Target, barstar (the inhibitor of the ribonuclease barnase) from Sphingomonas: MPVTAITLDAADWQDFRDIYAALLTALGAPDWHGPNLDAVYDALVAGHYRVALPFVVTVRGAEKVSAAIQTYLARLVTVFDDARAQYGVDARLVIA

Starting antibody Fv: VH: EVQLVESGGGLVQPGGSLRLSCAASGFTLDFHTMHWVRQAPGKGLEWVASIATDNGETYYADSVKGRFTISADTSKNTAYLQMNSLRAEDTAVYYCARPLSPRSGYWGQGTLVTVSS VL: DIQMTQSPSSLSASVGDRVTITCRASQRVYSNSVVAWYQQKPGKAPKLLIYSTYLLASGVPSRFSGSRSGTDFTLTISSLQPEDFATYYCQQKYDHSISTFGQGTKVEIK

Structure prediction before any mutation:
Amino acid sequence: MPVTAITLDAADWQDFRDIYAALLTALGAPDWHGPNLDAVYDALVAGHYRVALPFVVTVRGAEKVSAAIQTYLARLVTVFDDARAQYGVDARLVIA
Amino acid sequence: EVQLVESGGGLVQPGGSLRLSCAASGFTLDFHTMHWVRQAPGKGLEWVASIATDNGETYYADSVKGRFTISADTSKNTAYLQMNSLRAEDTAVYYCARPLSPRSGYWGQGTLVTVSS
Amino acid sequence: DIQMTQSPSSLSASVGDRVTITCRASQRVYSNSVVAWYQQKPGKAPKLLIYSTYLLASGVPSRFSGSRSGTDFTLTISSLQPEDFATYYCQQKYDHSISTFGQGTKVEIK
Repeated sequence: MPVTAITLDAADWQDFRDIYAALLTALGAPDWHGPNLDAVYDALVAGHYRVALPFVVTVRGAEKVSAAIQTYLARLVTVFDDARAQYGVDARLVIA
Repeated sequence: EVQLVESGGGLVQPGGSLRLSCAASGFTLDFHTMHWVRQAPGKGLEWVASIATDNGETYYADSVKGRFTISADTSKNTAYLQMNSLRAEDTAVYYCARPLSPRSGYWGQGTLVTVSS
Repeated sequence: DIQMTQSPSSLSASVGDRVTITCRASQRVYSNSVVAWYQQKPGKAPKLLIYSTYLLASGVPSRFSGSRSGTDFTLTISSLQPEDFATYYCQQKYDHSISTFGQGTKVEIK
């Protein structure tokens, strides 16, 4: 199956809300989507993103952001991994 | 086998304080949004507060803003509701919940708070 | 604040009846807004029936369904069963992890 590939540039991200501004636009998230990990988990499992499965989001330039943002991105990776493990949602987020 | 167990309810006088606890098991509180929802005797459900445990953002109903504080301790897998300046209208059963979890919303059994002279 | 107004506040029905409960949001809700529906029996915690406006929760019978028209959200029980006599609540999650509940609809045996 073809995998939809999405690339995000992290270089200008200053806080976690910048992550969501980029990610939610790229995934075609609904306008009521909250800026938190639980909302991502819910949307992955419930199928609320307009981007069709399977997809991979690649975050580039993460070495340029603060340690706090890097830690938050690592937690976001685990949310995608958990949704795939628990519910078979074939979506990935990876840090390049 | 997700479980949420509330504790800390009881009888308290107006103006008093109580701290409610919600012990989670079967999942980790490291990113899930947790909610407190209350139900006064014979009344409907009222959302009280929520916390996004991944970033620490908190949200409160207008009726409790400034008096209640929601928090979470991920090392203890427990959420809390600190209730100060309690009023008679705060009398309710308090539930902790993940009410919007996909497929299976999770609620505790509730803990009763009675605010009475 | 978004308010959810449920109607009716109570109804009497017989086993086998089609039952419809409506929640109306106080403000226009954008496309793909989510409402959850809960069933609650006396002395018990609420039980999730419908999430994301349309989707059945695990173990919920197919006689329950959810729908939406504009700011009106509807729970339908296509053929009421004895175990369905309970109070039903809608809940809307809005974009700040804020939730509001409807005031509830009590479904009583006729």

Binder residues carry the prefix H: or L: for the heavy or light chain and are numbered sequentially along each; target residues have no prefix. Every structure and outcome here was predicted, and none came from measurement.

The site combined a helical face with neighbouring loops. CDR-H1 lay against Leu37, Asp38 and Tyr41, CDR-H2 spanned Phe16, Asn36, Tyr72 and Arg75, and CDR-H3 reached Asp42, Val45 and Tyr87. The light chain met the loops at Pro30, Asp31, Trp32 and His48. Each mutant was built on and compared with the best design so far, called the reference.

## Mutant 1

H:E57L/L:H96N was predicted to improve binding and became the reference. In CDR-H2, leucine gave up the glutamate's salt bridge to Arg17 but stayed against Phe16, a natural partner for a nonpolar side chain. In CDR-L3, where histidine had made no lasting contact, L:Asn96 touched Ala39 and formed a main-chain hydrogen bond with the Trp32 backbone. Either change could have produced the gain.

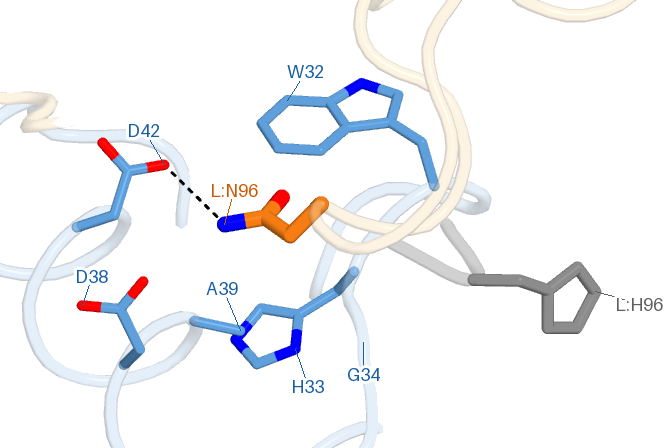
L:H96N, with the old binder laid onto the new pose, showing the old side chain in gray, the new in orange and target residues including Trp32, Ala39 and Asp42 in blue. Only one of the repeated predictions is pictured each time, with dashes for its possible hydrogen bonds; the text goes by what most predictions agree on, which may be fewer bonds.

## Mutant 2

For H:F31N/H:H32K/L:S33A the predicted effect was positive, and all three changes were kept. H:Phe31 had rested on Leu37, Asp38 and Tyr41; the smaller, polar asparagine retained Leu37 and hydrogen-bonded to Arg75 and the Asp38 backbone. H:Lys32 lost the histidine's hydrogen bond to Asp38, while L:Ala33, like the serine, only grazed Trp32.

Nearby, H:Arg98 gained a salt bridge to Asp38 and H:Thr33 a hydrogen bond to Asn36, although the H:Asp30 backbone released Arg75. The rearranged polar network may have outweighed the lost aromatic packing.

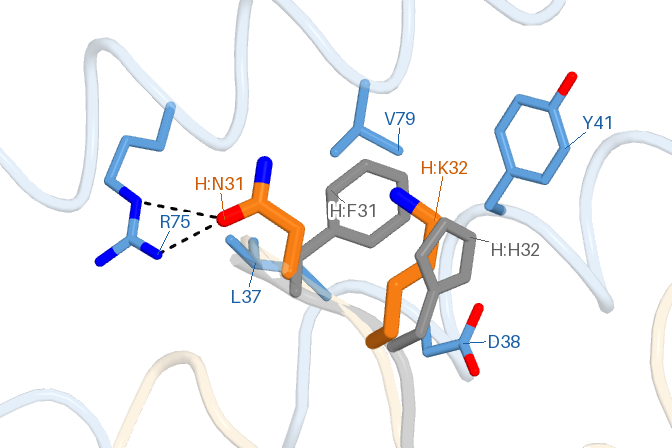
H:F31N/H:H32K beside Leu37, Asp38, Tyr41, Arg75 and Val79.

## Mutant 3

H:D54T/L:Y30R was predicted to impair binding severely and was dropped. H:Asp54 had nestled among Asn36, Leu37 and Tyr72, hydrogen-bonding to Tyr72 and the Leu37 backbone, while L:Tyr30 had leaned on Asp31. The mutant could not be placed reliably, so its contacts were unknown. Losing the carboxylate was a plausible cause, but could not be separated from the light-chain change.

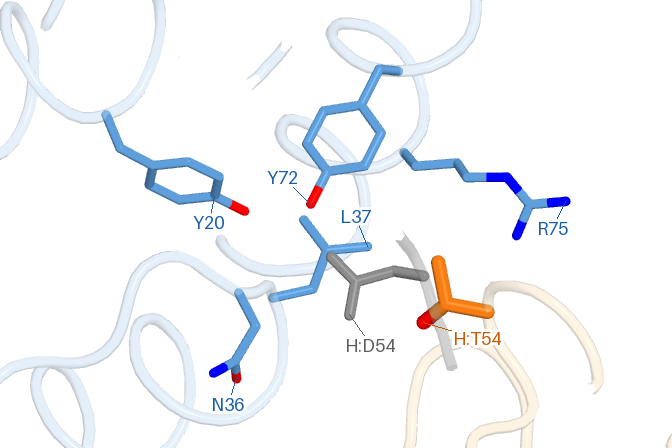
H:D54T among Tyr20, Asn36, Leu37, Tyr72 and Arg75.

## Mutant 4

The predicted effect of H:A52G/L:Y51H was strongly negative, so the reference stood. H:Ala52 had sat against Asn36, and the framework residue L:Tyr51 had brushed Ala46. Glycine removed a methyl group and may have loosened CDR-H2, while histidine may have disturbed the framework. Without a trustworthy model of the complex, both ideas remained guesses.

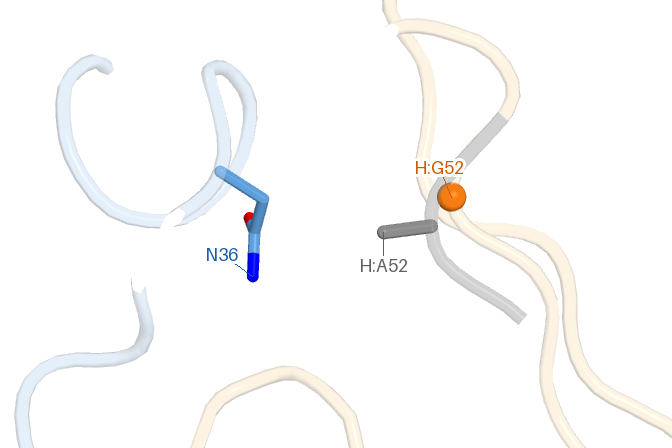
H:A52G next to Asn36.

## Mutant 5

H:D54E was predicted to boost binding and was carried forward. Glutamate kept the packing with Asn36, Leu37 and Tyr72, the hydrogen bond to the Leu37 backbone and its own main-chain bond to Arg75. The hydrogen bond to Tyr72 passed to neighbouring H:Asn55, H:Asn31 settled against Arg75, and H:Ala52 left Asn36. In this background, the extra methylene seemed to let the neighbours fit better while preserving the charge.

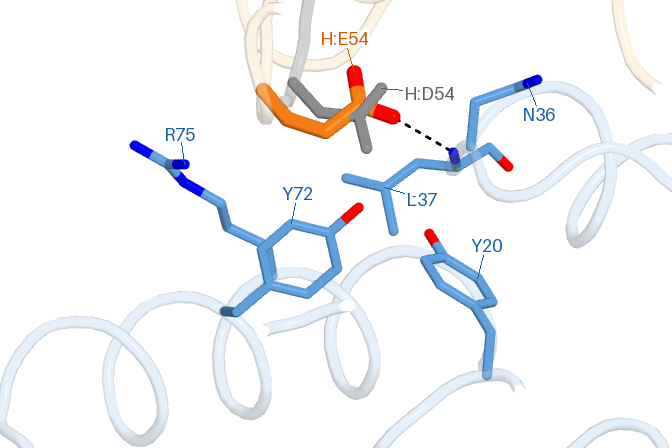
H:D54E with Tyr20, Asn36, Leu37, Tyr72 and Arg75.

## Mutant 6

H:D30S/L:V34Q was predicted to diminish binding sharply and was set aside. Neither aspartate nor serine at H:30 engaged the target steadily, and L:Gln34 lay on Trp32 as valine had. However, L:Asn32 lost its contact with Pro30 and its backbone hydrogen bond to Trp32. That loosening of CDR-L1 may have cost more than a new contact between H:Arg103 and Tyr87 returned.

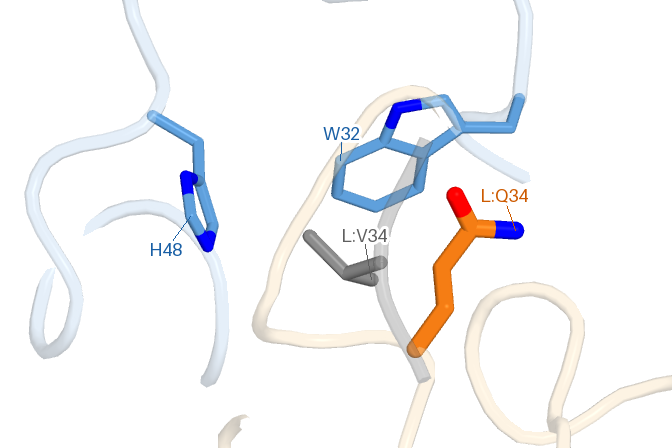
L:V34Q near Trp32 and His48.

## Mutant 7

H:E54L/H:S101G/H:R103E had a large negative predicted effect and was discarded. No dependable pose emerged. A leucine side chain could not reproduce the hydrogen bond from H:Glu54 to the Leu37 backbone, which was one possible cause. In CDR-H3, H:Ser101 had made no stable contact and H:Arg103 had only skimmed Tyr87, but added flexibility and reversed charge could also have mattered.

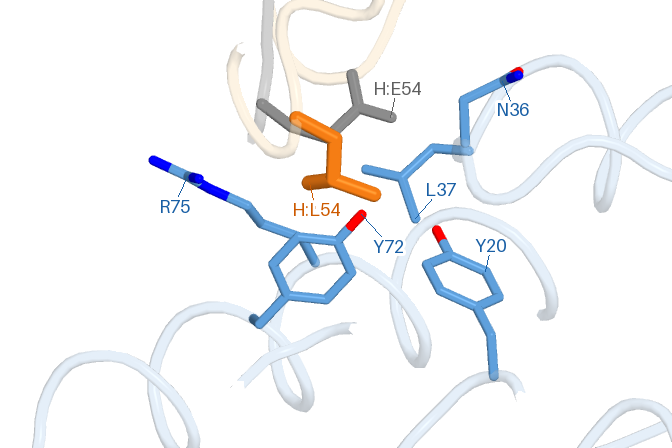
H:E54L, with the mutant laid onto the earlier design's pose, beside Tyr20, Asn36, Leu37, Tyr72 and Arg75.

## Mutant 8

H:T33N was predicted to impair binding greatly, leaving the reference unchanged. Asparagine preserved the threonine's hydrogen bond to Asn36 and its backbone bond to Asp38, and added packing against Asp38. In CDR-H2, H:Glu54 gained a hydrogen bond to Tyr72 but lost its backbone bond to Arg75, H:Asn55 stopped packing against Tyr72, and H:Ala52 regained Asn36. These exchanges suggested coupling between the loops, but did not readily explain so large a loss.

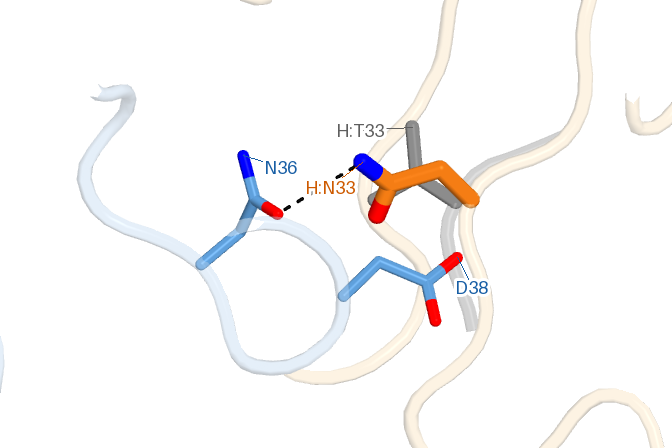
H:T33N beside Asn36 and Asp38.

## Mutant 9

With H:L57Y, the predicted effect was strongly negative, and leucine stayed. H:Leu57 had fitted against Phe16 and Pro35, whereas the tyrosine mutant gave no reliable complex. The longer, more rigid side chain with its polar tip may have suited this small nonpolar patch less well.

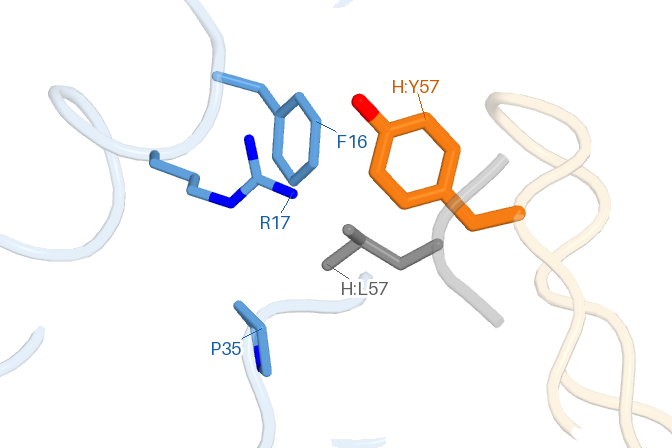
H:L57Y with Phe16, Arg17 and Pro35.

## Mutant 10

L:Y30S/L:L55K was predicted to improve binding and became the reference. In CDR-L1, serine surrendered the tyrosine's packing against Asp31 and Trp32, keeping only a glancing contact with Asp31. In CDR-L2, leucine had scarcely reached Ala46, but lysine hydrogen-bonded to its backbone. H:Arg103 also closed on Tyr87. A long donor reaching a backbone carbonyl offered a reasonable explanation, although neither change was tested alone.

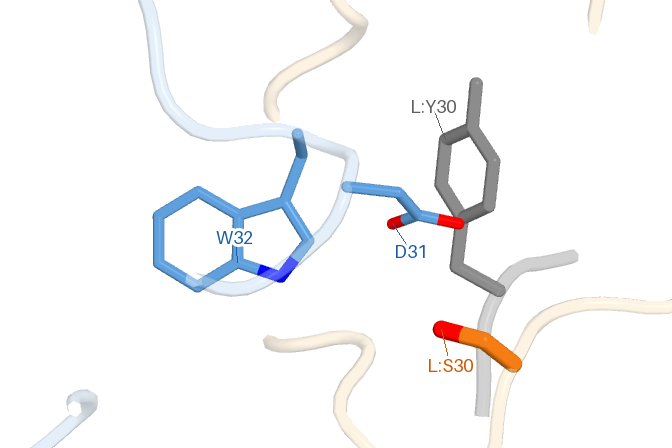
L:Y30S next to Asp31 and Trp32.

## Mutant 11

H:N55L/H:P102L/L:A33I was predicted to diminish binding greatly and was not kept. H:Leu55 still lay against Phe16 and Tyr72 but lacked the asparagine's hydrogen bonds to Tyr72 and the Pro35 backbone. H:Leu102 met Asp42 where proline had met Val45, and L:Ile33 remained at the fringe of Trp32. Arg75 also lost contacts with H:Asn31 and H:Glu54. Both the missing polar bonds and the altered CDR-H3 packing could have contributed.

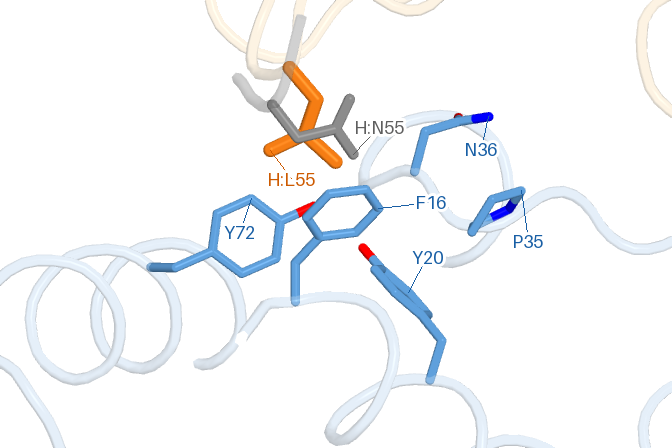
H:N55L among Phe16, Tyr20, Pro35, Asn36 and Tyr72.

## Mutant 12

The predicted effect of H:R98I was large and negative, so arginine was retained. At the base of CDR-H3, it had formed a salt bridge with Asp38, which the short, uncharged isoleucine hardly reached. Contacts around Tyr72 and Arg75 shifted as well. This single change pointed to the value of a positive partner for Asp38.

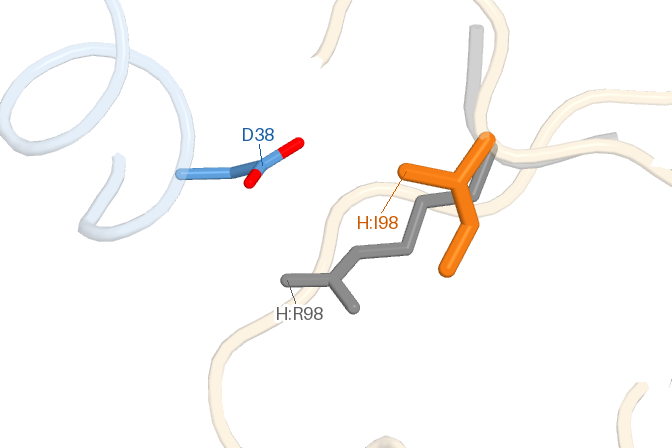
H:R98I beside Asp38.

## Mutant 13

H:T33N/H:E54D/L:V34Q was predicted to boost binding and became the reference. H:Asn33 kept the threonine's hydrogen bonds and added packing against Asp38. The restored H:Asp54 took back the Tyr72 hydrogen bond from H:Asn55 while holding its backbone bond to Arg75. L:Gln34 reached His48 as well as Trp32, H:Ala52 returned to Asn36, and H:Arg103 met Val45.

Context evidently mattered: H:T33N had fared badly alone, L:V34Q had belonged to a losing pair, and H:E54D reversed an earlier gain. Perhaps H:Asn33 fitted better alongside the shorter acid, though that pairing was never isolated.

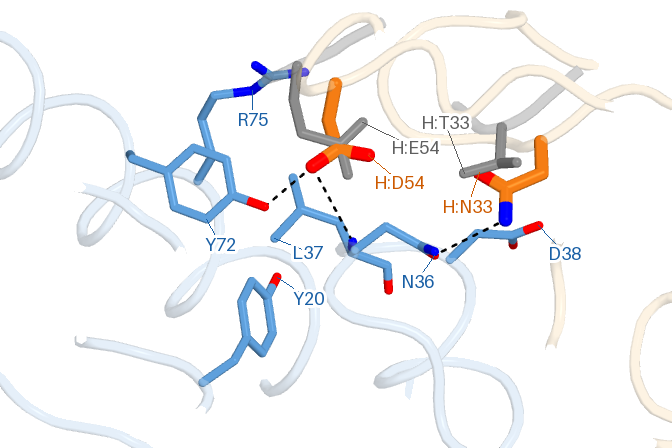
H:E54D/H:T33N with Tyr20, Asn36, Leu37, Asp38, Tyr72 and Arg75.

## Mutant 14

H:Y59L was predicted to impair binding and was dropped. The CDR-H2 tyrosine had only brushed Pro35, and leucine made no persistent contact. So marginal an interaction explained little, though the ring may have helped support its own loop.

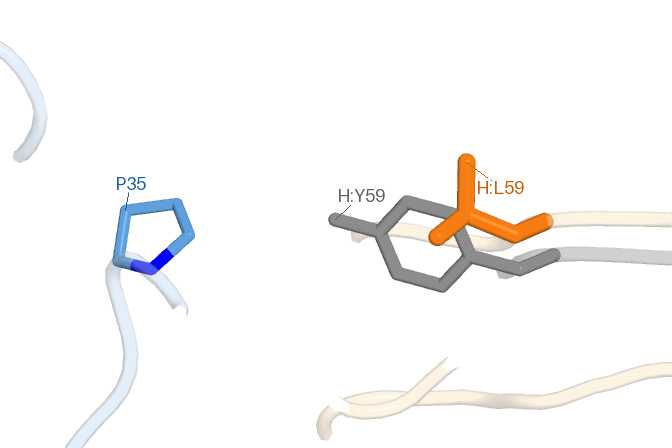
H:Y59L near Pro35.

## Mutant 15

For H:N33D/H:L57Y/L:A33M the predicted effect was strongly negative, and the reference stood. H:Asp33 lost the hydrogen bond to Asn36 and put a negative charge beside Asp38. H:Tyr57 kept Phe16 and added a hydrogen bond to Arg17, while L:Met33 still only grazed Trp32. Elsewhere, backbone bonds to Asp38 and Trp32 appeared, but H:Pro102 left Tyr41 and L:Ser30 lost a hydrogen bond to Asp31. Charge repulsion was a likely contributor, although H:L57Y had already done poorly alone.

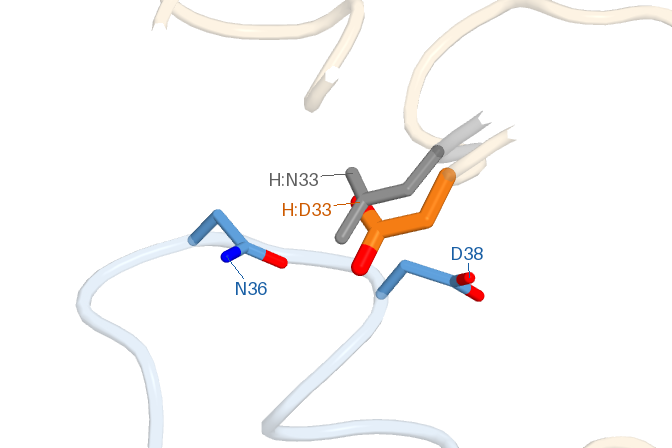
H:N33D next to Asn36 and Asp38.

## Mutant 16

H:K32Y/L:Y94H was predicted to diminish binding sharply and was discarded. H:Lys32 had lightly touched Asp38 and Tyr41, and tyrosine was similarly peripheral to Asp38 and Asp82. In CDR-L3, L:His94 sat more closely against Trp32 than tyrosine had. Meanwhile Asp38 lost its salt bridge with H:Arg98 and its bond to the H:Asn33 backbone. A new backbone bond from H:Asn31 and extra packing around Trp32 apparently failed to compensate.

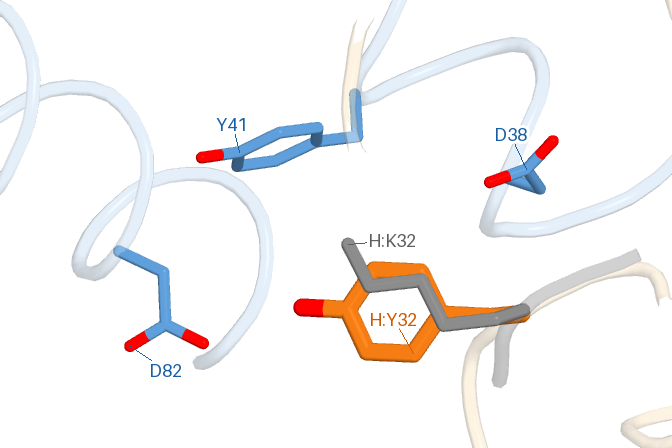
H:K32Y with Asp38, Tyr41 and Asp82.

## The resulting design

Mutant 13 was the overall best, predicted to bind far better than the start: VH: EVQLVESGGGLVQPGGSLRLSCAASGFTLDNKNMHWVRQAPGKGLEWVASIATDNGLTYYADSVKGRFTISADTSKNTAYLQMNSLRAEDTAVYYCARPLSPRSGYWGQGTLVTVSS VL: DIQMTQSPSSLSASVGDRVTITCRASQRVSSNAQVAWYQQKPGKAPKLLIYSTYKLASGVPSRFSGSRSGTDFTLTISSLQPEDFATYYCQQKYDNSISTFGQGTKVEIK

It carried H:F31N/H:H32K/H:T33N/H:E57L and L:Y30S/L:S33A/L:V34Q/L:L55K/L:H96N, and its interface was modelled with confidence.

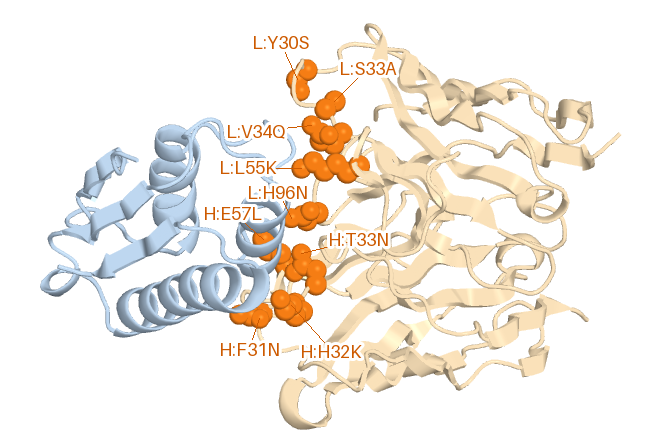
The whole final complex, with the target in pale blue, the binder in pale orange and side chains that differ from the start as orange spheres.

The predictions favored a polar centre around Asn36, Leu37 and Asp38. That meant arginine at H:98 to pair with Asp38, small neutral hydrogen-bonding residues at H:31 and H:33, an acid at H:54 for the Leu37 backbone, and an amide at H:55 for the Pro35 backbone. The preferred length of the acid appeared to depend on its surroundings, so H:33 and H:54 were best considered together.

Around that centre, the favored design used modest nonpolar side chains, with H:Leu57 on Phe16 and H:Pro102 on Tyr41 and Val45. Longer polar side chains served the light chain: L:Gln34 spanned Trp32 and His48, L:Lys55 reached the Ala46 backbone, and L:Lys93 paired with Asp42.

The clearest changes to avoid, each tested alone, were isoleucine at H:98, tyrosine at H:57, leucine at H:59 and, in the background containing H:Glu54, asparagine at H:33. With less certainty, the predictions also argued against removing the acid at H:54, making H:55 nonpolar or placing a negative charge beside Asp38.